The binder covered a patch of 5-formyltetrahydrofolate cyclo-ligase from Bacilli that ran from the enzyme's first helix, across a glycine-rich loop, to a group of strands and their connecting turns. The structures and binding effects that follow are model predictions, and experiments might tell a different story.

Target: MIEKAEIRKCAQANYRDYLTGHGSYAMQALVQIVTGLPAWQKAQRVALTLSQTGELPTQLLIETALLQGKDVFLPRVAPKRQLEFIPINQDTTYERHPYGMLEPVGTPLSEVEQLDFVLVPGLAYSQAGDRVGFGGGYYDRFLIRVPNAATVGVTLPANYYPTPIWPVEVCDYRVQTVRLLKGVQQQDDENS

Starting minibinder, 63 residues: MDDEDYKHIFLIQVANQVAETNPKFFKEFEKNVDTGTVKELLELFKKYGKDDEASKEVFKKFF

Each design was built from, and compared with, the best one so far, called the reference. At first that was the starting sequence, which had no reliable modelled pose.

The first design put V33I into a binder loop, where the valine had no assignable contacts. The predicted effect on binding was neutral. With the extra methylene the binder still lacked a dependable pose, and the reference stayed.

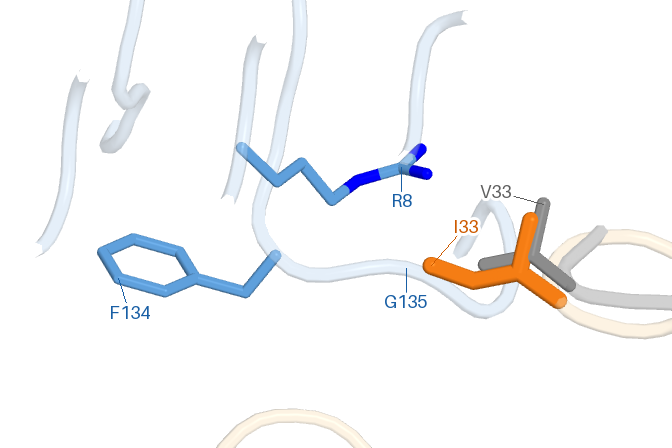
V33I near target Arg8, Phe134 and Gly135, with the old side chain in gray, the new one in orange and target residues in blue. The close-ups each come from a single predicted structure, whose polar contacts are dashed; the text counts only contacts that most of the models share.

M1F/Q13R changed the binder's N-terminus and first helix, again with no known contacts to lose. Predicted engagement of the target intensified, and this became the reference. Arg13 lay against target Gln52 and hydrogen-bonded to it, while Phe1 found no lasting partner. Arginine's reach may have helped, but the substitutions were not tested separately.

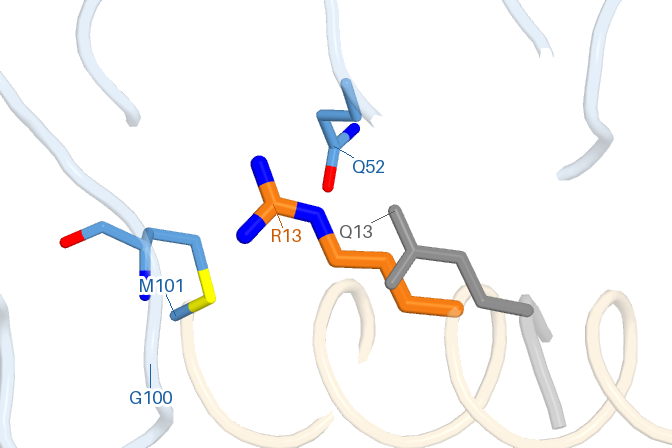
Q13R with target Gln52, Gly100 and Met101.

Consider F26M, in the second helix, where phenylalanine rested on target Ala5 and Arg8. Modelled affinity was essentially unchanged, so Phe26 stayed. Methionine touched target Ala5, Glu6 and Lys9. Elsewhere, binder Phe1 and Ile12 gained contacts while Asn16 and Ala19 lost theirs, perhaps an even trade.

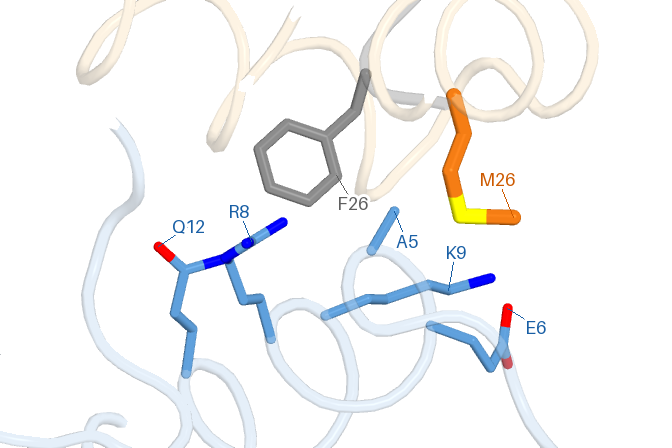
F26M with target Ala5, Glu6, Arg8 and Lys9.

D3L replaced a first-helix aspartate that only grazed target His97. It was expected to lower affinity and was dropped. The binder no longer had a clear pose, which so faint a contact does not explain, although aspartate often stabilizes the start of a helix.

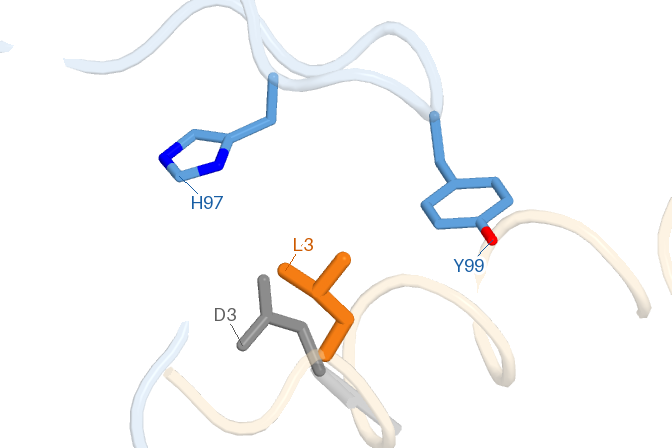
D3L with target His97 and Tyr99.

F1M/F10Y restored the original methionine in place of the unengaged Phe1 and added a hydroxyl to Phe10, which leaned on target Tyr99. The predicted effect was strongly negative, and the reference stood. No reliable pose remained to show why such modest changes mattered.

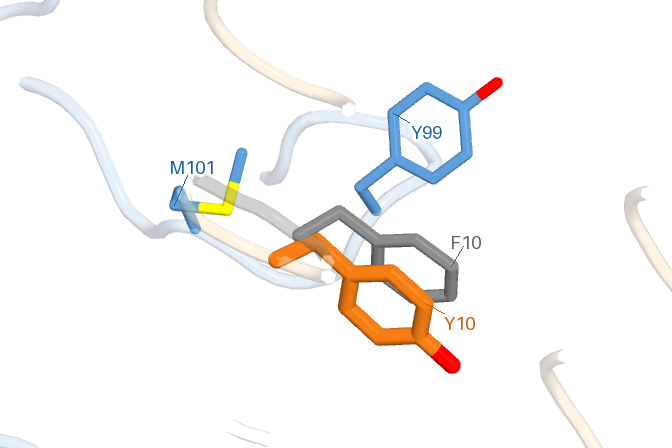
F10Y with target Tyr99 and Met101.

F1M/F10Y/F25L repeated that pair and also changed Phe25, a second-helix residue with no stable target contact. Predicted engagement strengthened, and all three substitutions were carried forward. Met1 sat on target Pro79, Tyr10 kept the contact with target Tyr99, and binder Asp3 joined it there. F25L alone separated this design from the previous one, yet Leu25 had no stable contact either, so it may have acted through the binder's own packing.

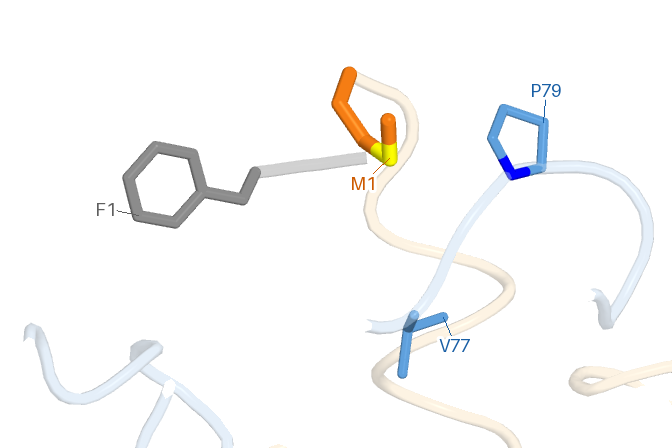
F1M with target Val77 and Pro79, the old binder superimposed on the new pose.

Next came Y6S/I12E/A19I, all in the first helix. Tyr6 packed against target Val77, His97, Met101 and Glu103, and hydrogen-bonded to Glu103. Ile12 brushed target Phe134, Gly135, Gly136 and Tyr138, and Ala19 touched target Lys9. Modelled affinity fell sharply, and the design was set aside. It had no convincing pose. Losing the ring, adding charge beside a largely nonpolar patch or crowding Lys9 could each have contributed.

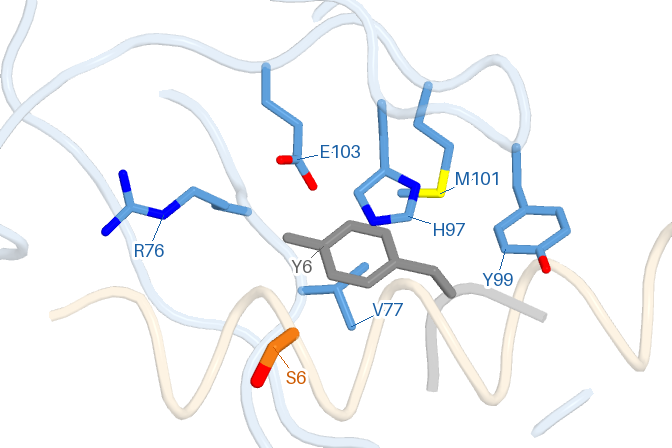
Y6S with target Val77, His97, Met101 and Glu103, the variant superimposed on the reference pose.

E20Y/D34E altered two acidic residues. First-helix Glu20 touched target Lys9 and formed a salt bridge with Arg16. Loop residue Asp34 hydrogen-bonded through its backbone to target Arg81, also bonded to the backbone of Gly136, and sat near the like-charged Glu169. The pair was expected to weaken binding greatly and was not kept. Tyr20 retained Lys9 but lost the salt bridge, Glu34 shifted its hydrogen bond from Gly136 to Gly137, and binder Asp3 left target Tyr99. The missing charge pair is a plausible cause, though it was not isolated.

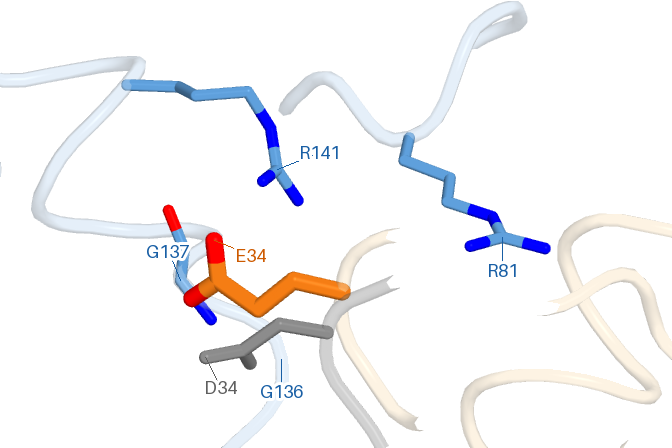
D34E with target Arg81, Gly136 and Gly137.

T37A trimmed a loop threonine that scarcely reached target Arg81. Its predicted effect was severely negative, so Thr37 remained. The pose became uncertain. The slight contact cannot account for that, but threonine may have helped shape the binder's loop.

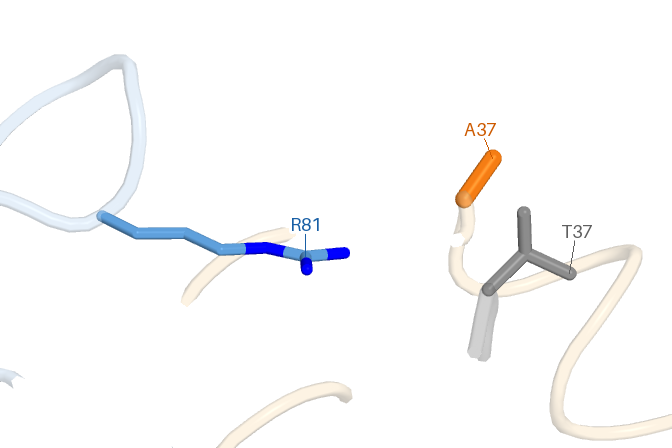
T37A with target Arg81.

I9M/Y10F changed first-helix neighbours: Ile9 nestled against target Met101 and Tyr138, and Tyr10 against Tyr99. Predicted engagement waned, and the reference held. Met9 kept both partners and added target Val77, Phe10 stayed on Tyr99, and binder Ile12 settled onto target Tyr138. These contacts do not explain the decline, though methionine's flexibility or the missing hydroxyl might.

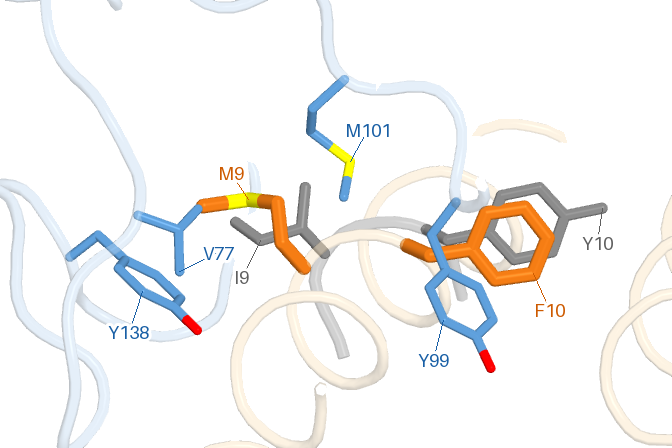
I9M/Y10F with target Val77, Tyr99, Met101 and Tyr138.

Consider Y6N, which changed only the tyrosine lying among target Val77, His97, Met101 and Glu103. Computed affinity was much lower, and Tyr6 was retained. The binder lost its defined pose. Asparagine can donate a hydrogen bond, but it probably lacked the reach and broad face this site needed.

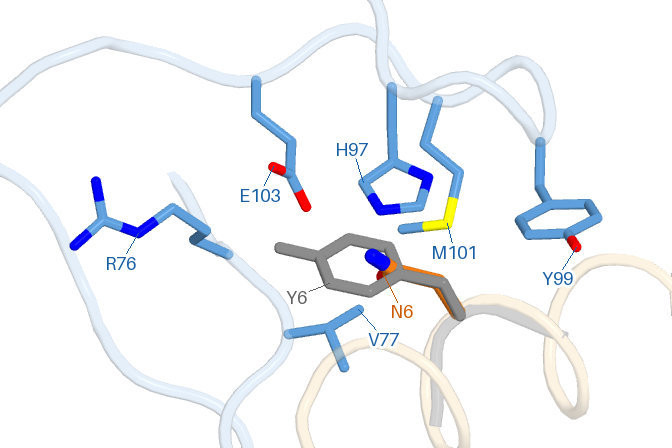
Y6N with target Val77, His97, Met101 and Glu103, the variant superimposed on the reference pose.

D5W replaced a first-helix aspartate that touched target Pro79 and hydrogen-bonded to the backbone of Arg81. It was expected to reduce affinity markedly and went no further. No trustworthy pose emerged. Tryptophan cannot accept a backbone hydrogen bond as a carboxylate does, and it may have been too bulky for this turn of the target.

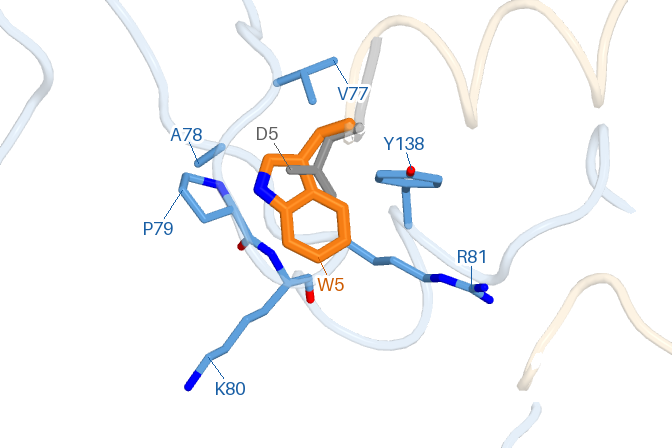
D5W with target Pro79, Lys80 and Arg81.

E30N shortened and neutralized a second-helix glutamate that packed on target Ala5 and Arg8 and formed a salt bridge with the latter. The predicted effect was strongly positive, making this the reference. Asn30 kept Ala5 and hydrogen-bonded to Arg8. Binder Ile12 now pressed on target Phe134 and binder Val33 on Gly135, although hydrogen bonds from binder Asp34 to Arg81 and binder Lys61 to Pro98 disappeared. The shorter side chain may have let the binder sit closer to the glycine-rich loop.

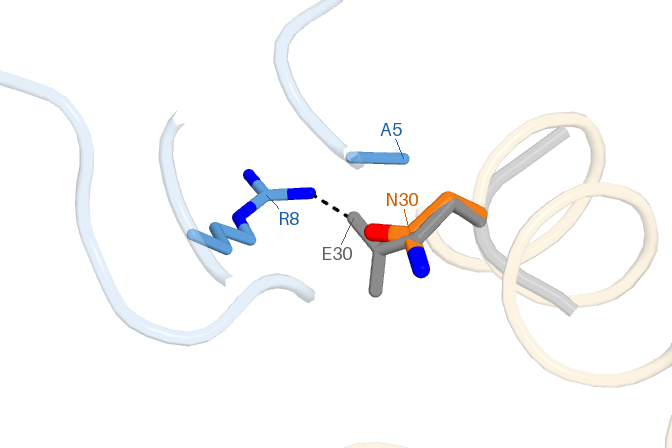
E30N with target Ala5 and Arg8.

K7L/I9F/V33K altered three contacts: Lys7 on target Tyr99, Ile9 on Val77, Met101 and Tyr138, and Val33 on Gly135. Predicted engagement dropped steeply, and none was adopted. The pose was unresolved. Phenylalanine may have overfilled its niche, or lysine fitted poorly against the glycine loop, but no single substitution can be blamed.

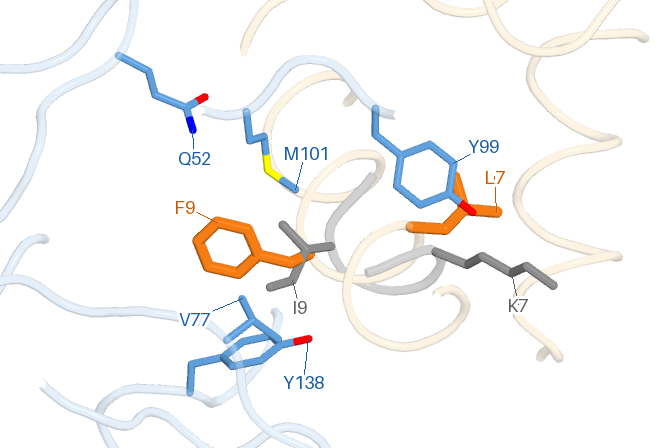
K7L and I9F with target Val77, Tyr99, Met101 and Tyr138.

N30L revisited the asparagine that touched target Ala5 and hydrogen-bonded to Arg8. Modelled affinity was far lower, so Asn30 stayed. The binder had no secure pose. Leucine is similar in size but, unlike asparagine or glutamate, offers Arg8 no side-chain oxygen, which suggests that a polar partner mattered here.

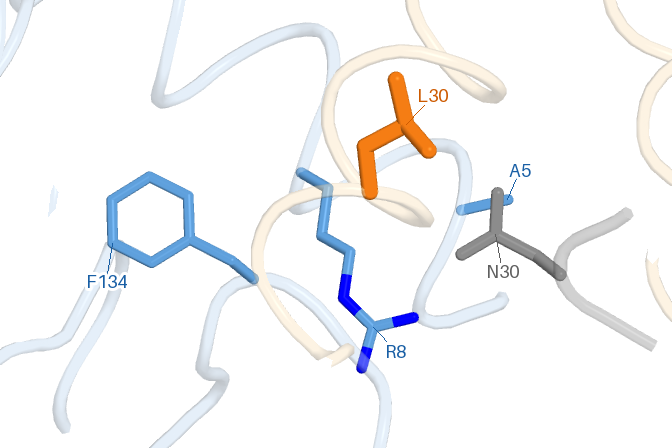
N30L with target Ala5 and Arg8, the variant superimposed on the reference pose.

Y6H put a smaller ring in place of Tyr6, which now touched target Tyr99 as well as Val77, His97, Met101 and Glu103. It was expected to leave affinity about intact, and the reference was unchanged. His6 kept the Glu103 hydrogen bond and every partner but Tyr99. Binder Arg13 gained packing on target Gln52, while Ile9 left Val77. Set beside asparagine and serine, histidine suggests that this site favored a ring able to donate a hydrogen bond.

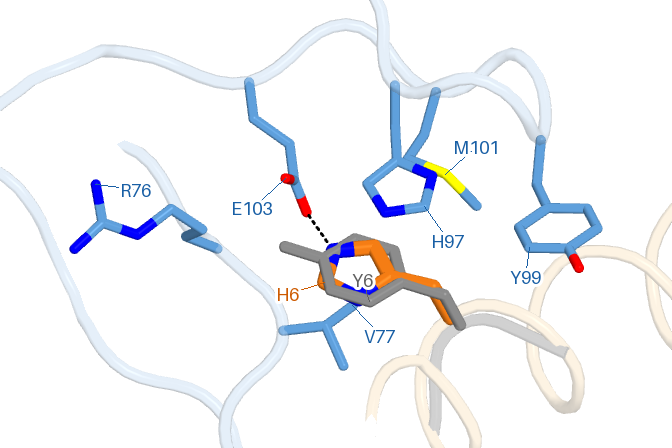
Y6H with target Val77, His97, Tyr99, Met101 and Glu103.

The best design overall was the one that introduced E30N. It differed from the start by F10Y/Q13R/F25L/E30N, had a confidently modelled interface and was predicted to bind far better.

Final sequence: MDDEDYKHIYLIRVANQVAETNPKLFKEFNKNVDTGTVKELLELFKKYGKDDEASKEVFKKFF

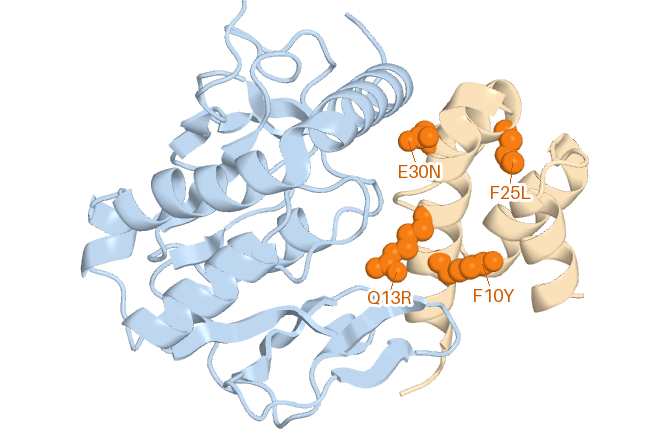
The final complex, with the target in pale blue, the binder in pale orange and side chains that differ from the start as orange spheres.

For this target, the predictions favor an interface carried mainly by the binder's first helix. Position 6 wants a hydrogen-bonding ring, tyrosine or histidine, facing target Glu103, and position 5 a small acceptor such as aspartate for the backbone of Lys80 and Arg81. The favored design also set Ile9 and Ile12 against the target's nonpolar patch of Val77, Met101, Phe134 and Tyr138, and Tyr10 against Tyr99. Binder His8 hydrogen-bonded to target Arg81 and Tyr138, Arg13 to Gln52 and Asn16 to Gln12, while Glu20 paired with Arg16. These assignments are less certain, since none of those positions was varied alone.

On the second helix, the predictions favor a short, neutral, polar residue at position 30 facing target Arg8, and accept phenylalanine or methionine at 26. They argue against a small side chain at 6, a bulky one at 5, and leucine at 3 or 30. They also favor keeping Thr37 and, alongside Met1 and Tyr10, Leu25, even though both made little or no contact with the target.